# Point mutations in a minibinder against XisI protein

The target is the XisI protein from Haliscomenobacteraceae.

Target sequence: MAVLTDVKHKKQIIRQLIDRLAKVDATESADATIKVADEPGGHYLLFNNTWKDGRRYYGCFLHIDVNPDGKIWIQHDGTDQNLAELLMEAGILKEEIVLGFQPPGVREVLGFGGG

Starting binder sequence: MKLKEHDGALHVILKNGSVIVISPTEIRLFPYGVSEEYLLRPGELAPYLSESELRRVIRRLKAMQ

Here is the predicted structure of the unmutated complex.
Amino acid sequence: MAVLTDVKHKKQIIRQLIDRLAKVDATESADATIKVADEPGGHYLLFNNTWKDGRRYYGCFLHIDVNPDGKIWIQHDGTDQNLAELLMEAGILKEEIVLGFQPPGVREVLGFGGG
Amino acid sequence: MKLKEHDGALHVILKNGSVIVISPTEIRLFPYGVSEEYLLRPGELAPYLSESELRRVIRRLKAMQ
Repeated sequence: MAVLTDVKHKKQIIRQLIDRLAKVDATESADATIKVADEPGGHYLLFNNTWKDGRRYYGCFLHIDVNPDGKIWIQHDGTDQNLAELLMEAGILKEEIVLGFQPPGVREVLGFGGG
Repeated sequence: MKLKEHDGALHVILKNGSVIVISPTEIRLFPYGVSEEYLLRPGELAPYLSESELRRVIRRLKAMQ
């Protein structure tokens, strides 16, 4: 019961975060950023999707998963901000955050969740 | 920069969240935010550390021996 409510609240926090980050890019071009929010599965992604100065900028630059156990996995942080810090500022506990891009042994040393 | 010893290796935690793991057999860089890792030669540490930070790292490594 409390875990399910906590997961829903965490999903809301993350949804608001990616909505904000996507809006910053959209003020320059409506197609610059693709937002993907799979609410039932707990998958949240932002992609670059633009042409600038004849060059293609396409790819995932943010991937966050909210697992049913209440842990938040940062699978990729290609932002110019620290997503883990943004989540903690929003009230997520450090031990509830897993840096999925790092090996488990490295996670252990940093004090984030182990996974 | 923070330094932590774990399992016989020195973990060098950079301000940007990247981690360099220095063991007796290898030096490995784990950049923040990406699922990549790089094997470094000892001379390749300099781009990541200030002179004073490098001295701190060397001092800690000597103390671990």

All structures are predictions, and every binding outcome is computed from their interfaces rather than measured.

## 1. V34I

Val34 lies in a binder loop and only grazes target His76 and Phe101. Binding computed for V34I is essentially unaltered from the starting design, which remains the reference (the best design so far, on which each variant is built). Ile34 rests against His76, but the added methyl group apparently contributes little.

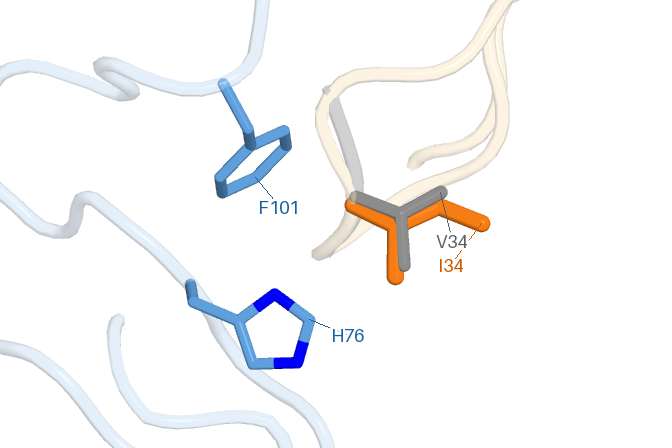
V34I, with the old side chain in gray, the new one in orange, and target His76 and Phe101 in blue. Each close-up shows one of several predicted models, with close polar atoms joined by dashes; the text goes by what most predictions agree on, which may be fewer bonds.

## 2. Y32S

In the same loop, binder Tyr32 hydrogen-bonds to target Asp77 and Asn82 and lies against both, as well as Phe101. The predicted effect of Y32S on binding, judged against the reference, is a reduction. Ser32 merely brushes target Phe101 and Gln102. Serine keeps a hydroxyl group but probably lacks the reach and surface of the ring, and Tyr32 stays.

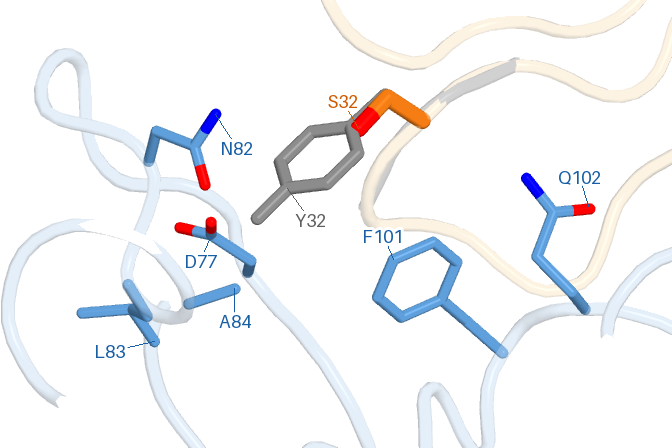
Y32S, shown with target residues including Asp77, Asn82, Phe101 and Gln102.

## 3. E26K

Glu26, on the binder's fourth strand, has no consistent contact with the target. For the variant carrying E26K, the modelled association is on par with the reference. Lys26 finds no lasting partner either, which likely explains why the charge reversal is tolerated. The mutation is not kept.

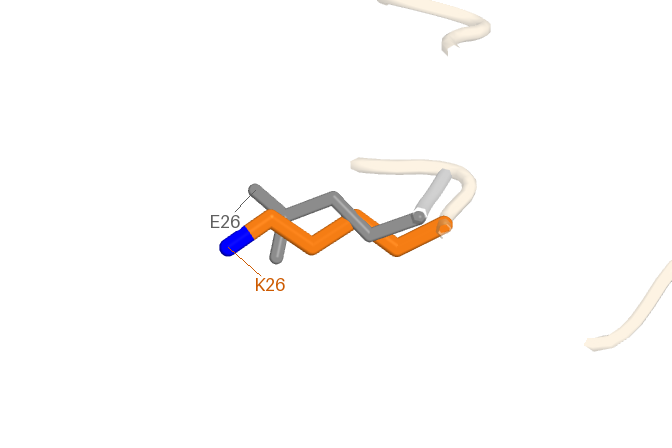
E26K, with no target residue near enough to be drawn.

## 4. G33Q

Binder loop residue Gly33 uses its backbone to hydrogen-bond with target His76 and with the backbone of Asp77. Per the model, G33Q probably impairs recognition of the target severely. The variant cannot be placed reliably on the target, so its contacts are unknown. The close backbone approach may leave no room for a side chain, or may need a conformation that favors glycine, which is retained.

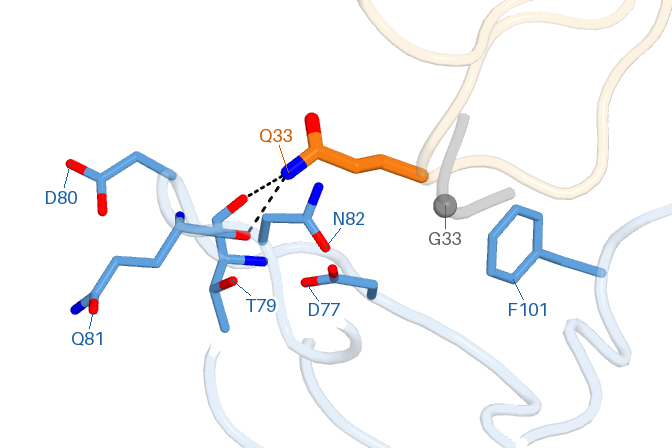
G33Q, shown with target residues including Asp77, Asn82 and Phe101.

## 5. V19T

Val19, on the binder's third strand, sits against Val106 and Leu110 of a target helix. Computed binding for V19T is about the same, and the reference stands. The similarly shaped but more polar Thr19 touches only Val106, while binder Ser35 gains a hydrogen bond to the backbone of target Phe101. These changes may be minor or may offset each other.

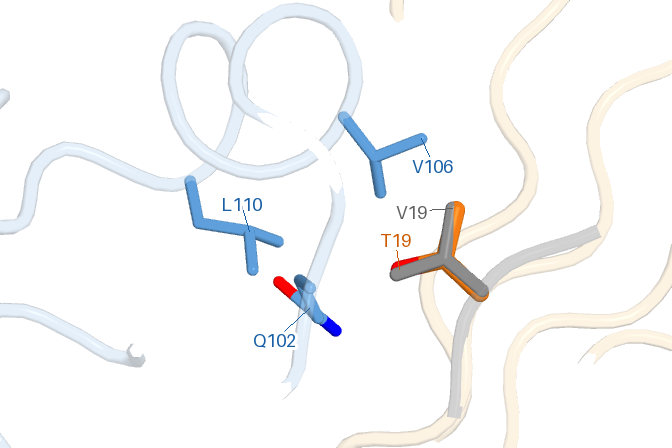
V19T beside target Gln102, Val106 and Leu110.

## 6. S35Q

Ser35, in the binder loop, makes only glancing contact with target Gln75, Gly100 and Phe101. The predicted effect of S35Q is neutral, so serine stays. The longer Gln35 settles against Phe101, but a flexible polar side chain plausibly gains little from lying on a nonpolar residue.

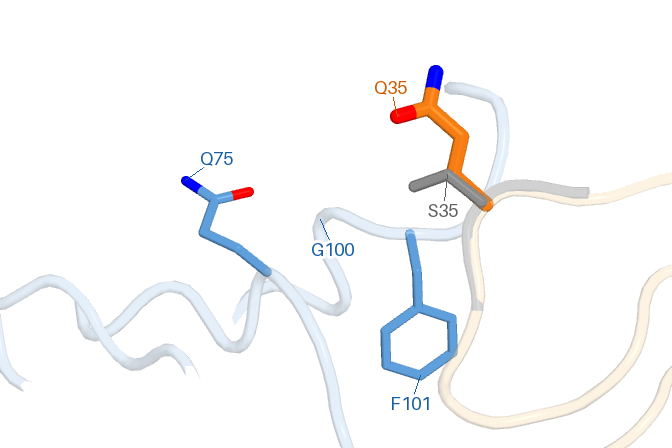
S35Q beside target Gln75, Gly100 and Phe101.

## 7. Y32A

Y32A removes the ring and hydroxyl from binder Tyr32, which engages target Asp77, Asn82 and Phe101. For this variant, the modelled association is disfavored relative to the reference. No dependable binding arrangement emerges, so new contacts cannot be assigned. As with serine, a small side chain presumably cannot span this partly polar, partly aromatic site, and the mutation is dropped.

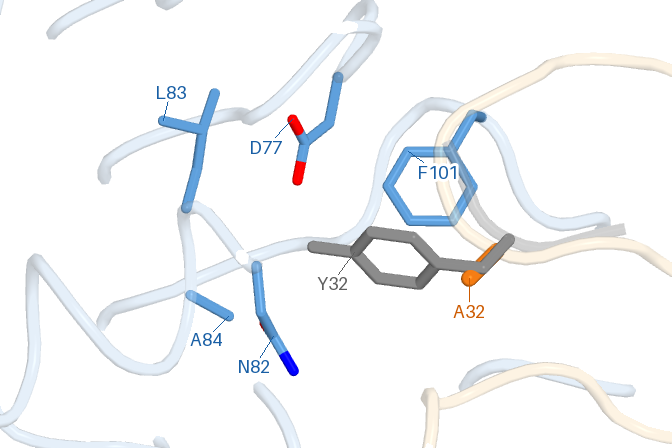
Y32A, shown with target Asp77, Asn82, Leu83, Ala84 and Phe101.

## 8. H11F

His11, on the binder's second strand, contacts Val109 of the target helix. Per the model, H11F probably enhances recognition of the target. Phe11 keeps the Val109 contact and also reaches target Val106. A larger, nonpolar ring likely suits these valines better than the polar imidazole does. This variant becomes the reference.

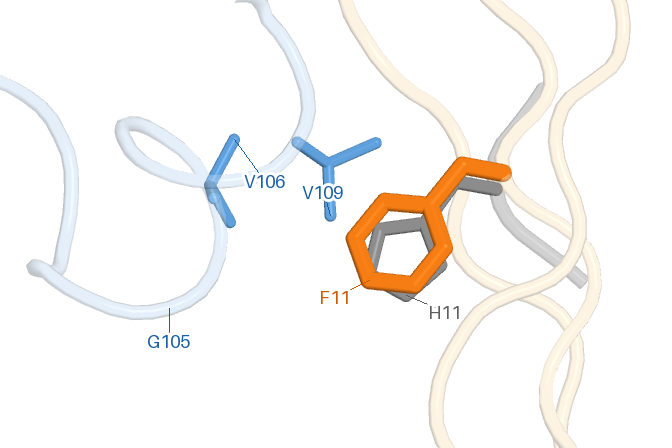
H11F beside target Gly105, Val106 and Val109.

## 9. Y32L

In the new reference, binder Tyr32 hydrogen-bonds to target Asp77 and Asn82 and leans on Asp77 and Phe101. Binding computed for Y32L is much weaker. Leu32 touches Asn82 and Phe101 but loses Asp77 and tyrosine's hydrogen bonds, and a new bond from binder Ser35 to the Phe101 backbone does not compensate. Hydrophobic bulk alone seems insufficient here, and Tyr32 is kept.

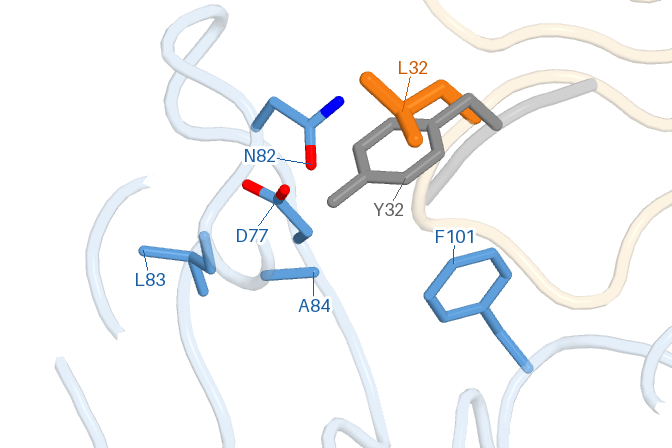
Y32L, shown with target residues including Asp77, Asn82 and Phe101.

## 10. G33H

G33H places a ring at binder Gly33, whose backbone bonds to target His76 and Asp77. Judged against the reference, the predicted effect is a large reduction in binding. As with glutamine, the model yields no trustworthy complex. Similar results from such different side chains suggest a need for glycine's small size or backbone freedom. The reference is unchanged.

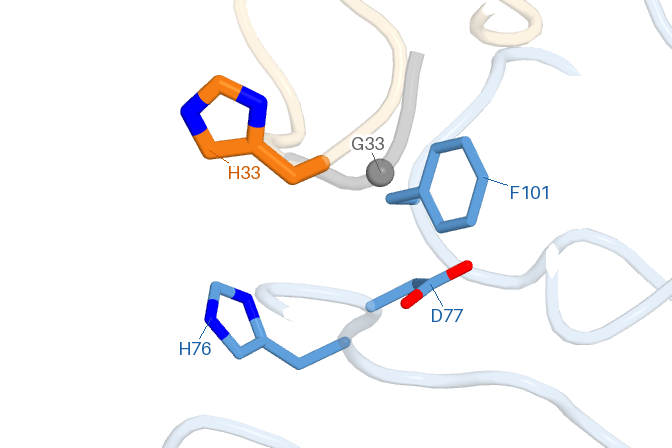
G33H beside target His76, Asp77 and Phe101.

## 11. V19A

V19A shortens binder Val19, the strand residue that meets target Val106 and Leu110. For this variant, the predicted association is favored over the reference. Ala19 touches only Val106, but binder His6 now contacts and hydrogen-bonds to target Glu108, and binder Phe11 reaches target Gly105. Binder Lys4 loses its hydrogen bond to the target Val109 backbone, and binder Phe30 parts from Val106. Since valine-sized threonine is neutral, the smaller size may be what lets the sheet settle better against the helix. V19A joins H11F in the reference.

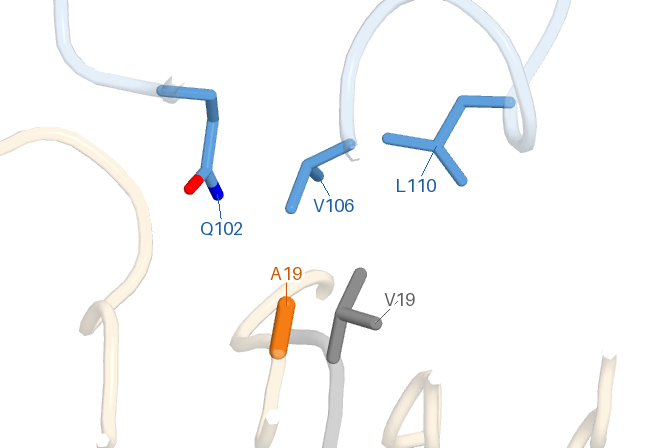
V19A beside target Gln102, Val106 and Leu110.

## 12. N16H

Asn16, in a binder loop, makes no persistent target contact. Per the model, N16H probably impairs recognition, and it is not carried forward. His16 only skims target Asn82, but the contacts gained and lost elsewhere with V19A revert, and binder Tyr32 again lies against Asn82. The effect may therefore be indirect, through a shift in how the binder sits.

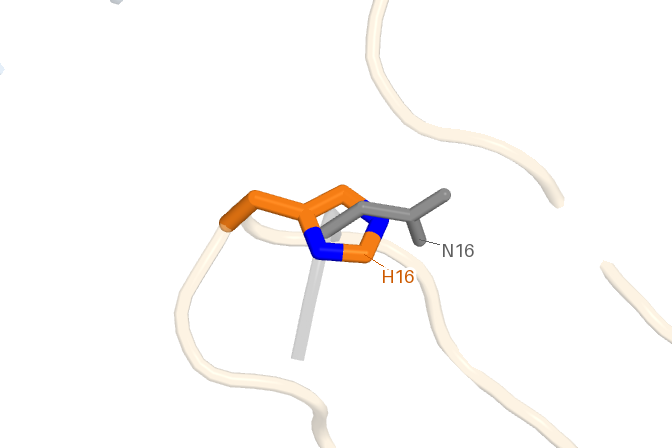
N16H, with no target residue near enough to be drawn.

## 13. V34F

Binder Val34 now rests against target His76. Binding computed for V34F is weaker, so valine stays. Phe34 keeps His76 and adds target Gly78, so the contacts alone do not explain the decline. Isoleucine is tolerated here in the starting design, and the bulkier ring may strain the loop beside binder Gly33.

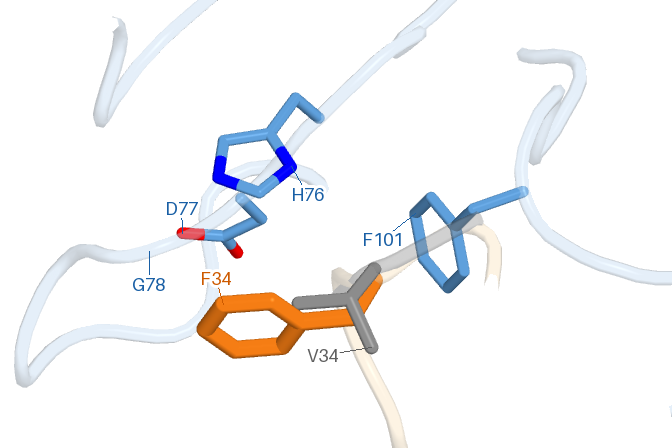
V34F beside target His76, Asp77, Gly78 and Phe101.

## 14. K4R

Lys4, on the binder's first strand, lies against target Val109. The expected effect of K4R on binding is neutral, leaving the reference as it is. Arg4 makes the same contact, and one long, positively charged side chain probably serves about as well as another against a valine.

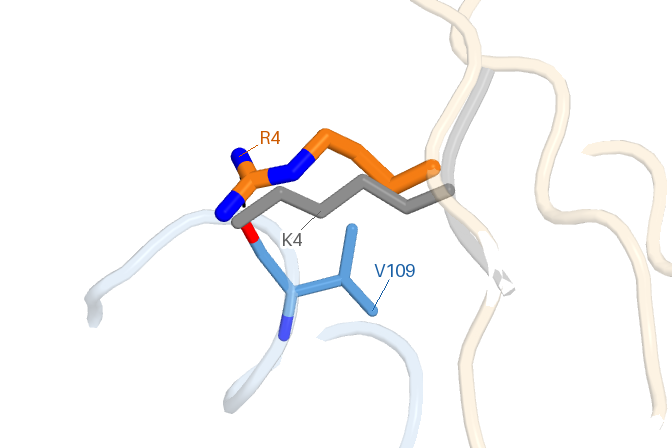
K4R beside target Val109.

## 15. V34Q

V34Q introduces a longer, polar side chain at binder Val34, which touches target His76. The modelled association is disfavored relative to the reference, and the mutation is discarded. Gln34 still meets His76, so the contacts offer no explanation. Together with the isoleucine and phenylalanine variants, the result suggests that this loop position prefers a compact, β-branched, nonpolar residue.

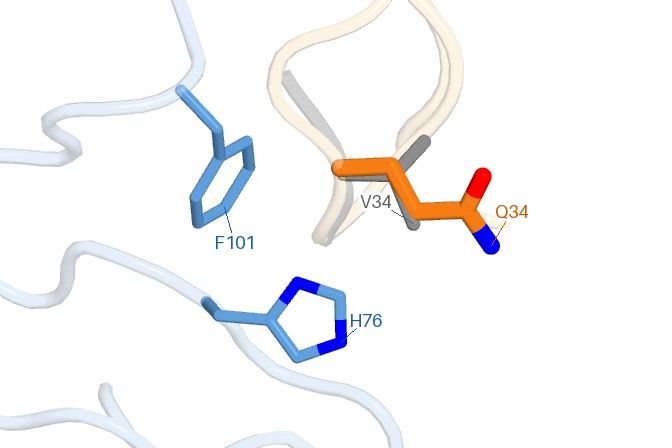
V34Q beside target His76 and Phe101.

## 16. F11L

Binder Phe11 covers Gly105, Val106 and Val109 on the target helix. Per the model, F11L probably impairs recognition. Leu11 retains the valines but loses Gly105, which binder His6 now touches while giving up its hydrogen bond to target Glu108. With both histidine and leucine faring worse, the position seems to favor a broad ring that is also nonpolar. Phe11 remains.

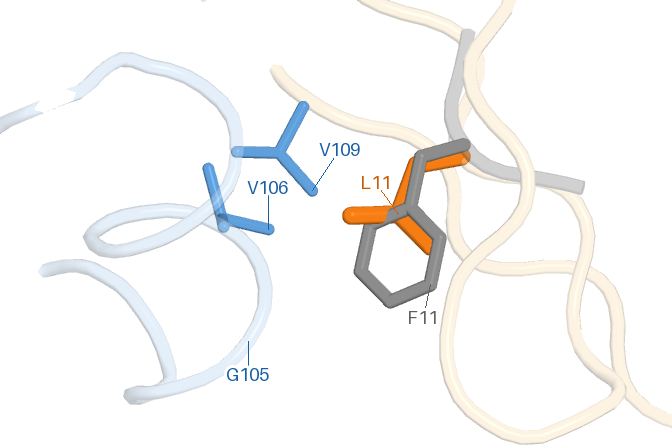
F11L beside target Gly105, Val106 and Val109.

## 17. K4Y

K4Y puts an aromatic ring in place of binder Lys4, whose only target partner is Val109. Binding computed for K4Y is tighter. Tyr4 contacts the same valine, so no new partner accounts for the gain. A flat, uncharged ring may cover it more effectively than flexible lysine or arginine. K4Y is added to the reference.

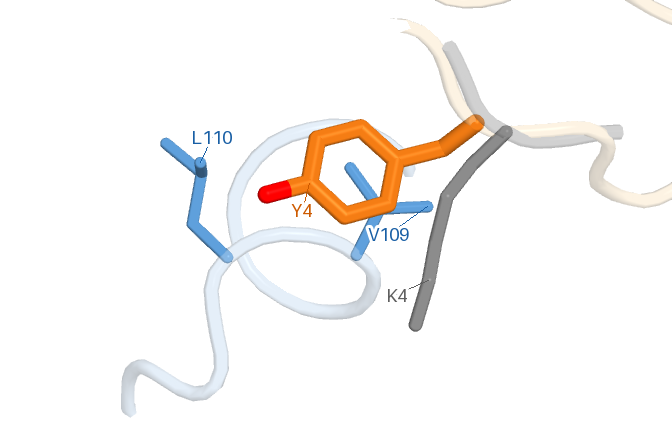
K4Y beside target Val109 and Leu110.

## 18. Y4I

Y4I exchanges binder Tyr4, which lies on target Val109, for a branched aliphatic residue. The predicted effect, judged against the reference, is a large reduction in binding. Ile4 still touches Val109, while binder His6 loses its hydrogen bond to target Glu108, possibly a symptom of poorer seating rather than the cause. The ring's shape and reach appear to matter more than hydrophobicity alone, and Tyr4 stays.

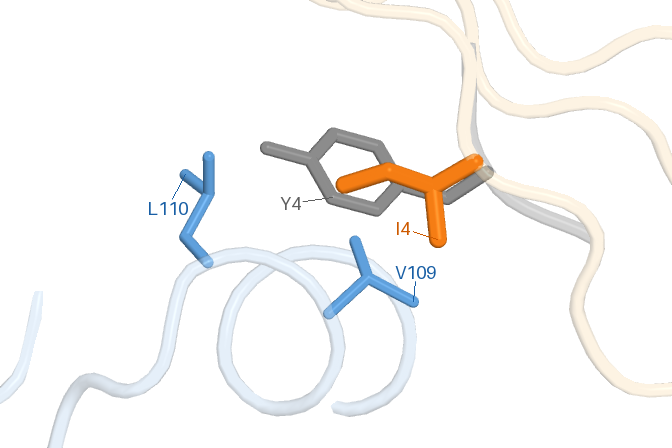
Y4I beside target Val109 and Leu110.

## 19. H6M

His6, on the binder's first strand, hydrogen-bonds to target Glu108 and lies against Glu108 and Val109. For the variant carrying H6M, the modelled association is on par with the reference. Met6 lacks the hydrogen bond but keeps both neighbors and adds target Gly105. Either the bond contributes little or the wider contact replaces it. His6 is retained.

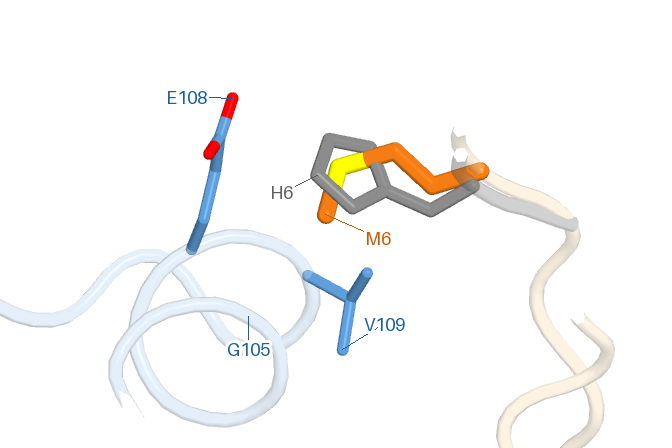
H6M beside target Gly105, Glu108 and Val109.

## Final design and target preferences

The best design carries K4Y, H11F and V19A. Its predicted binding is far better than that of the starting design, and its interface is modelled with confidence.

Final binder sequence: MKLYEHDGALFVILKNGSAIVISPTEIRLFPYGVSEEYLLRPGELAPYLSESELRRVIRRLKAMQ

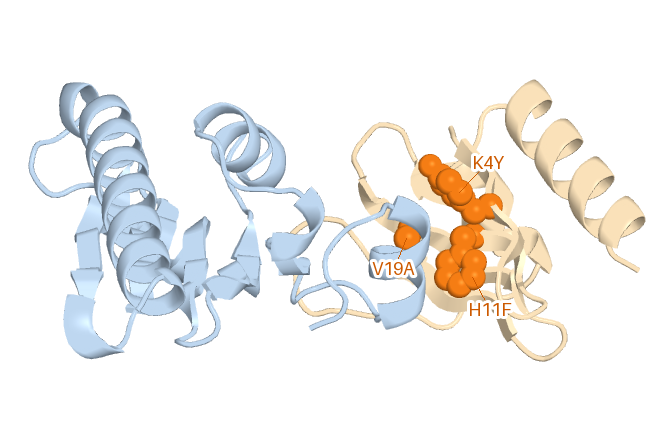
The final complex, with the target in pale blue, the binder in pale orange, and the side chains changed by K4Y, H11F and V19A as orange spheres.

The predictions favor a binder that engages two parts of this target. The first is the largely nonpolar helix face from Gly105 to Leu110, which the binder's strands cover. Aromatic rings are preferred at binder positions 4 and 11, with tyrosine on target Val109 and phenylalanine across Gly105, Val106 and Val109. A small alanine is favored at binder position 19, and position 6 accepts histidine or methionine beside target Glu108. Binder Ile13 and Phe30 contact target Leu110 and Pro103, respectively, and the backbone of binder Gly17 bonds to target Gln102, although these positions are untested.

The second part, around target His76, Asp77 and Phe101, receives the binder's loop. Here the predictions favor tyrosine at position 32 for its ring and hydrogen bonding, glycine at 33 for close backbone pairing, and valine or isoleucine at 34. They disfavor small or aliphatic residues at 32, side chains at 33, bulky or polar residues at 34, isoleucine at 4, leucine at 11 and histidine at 16.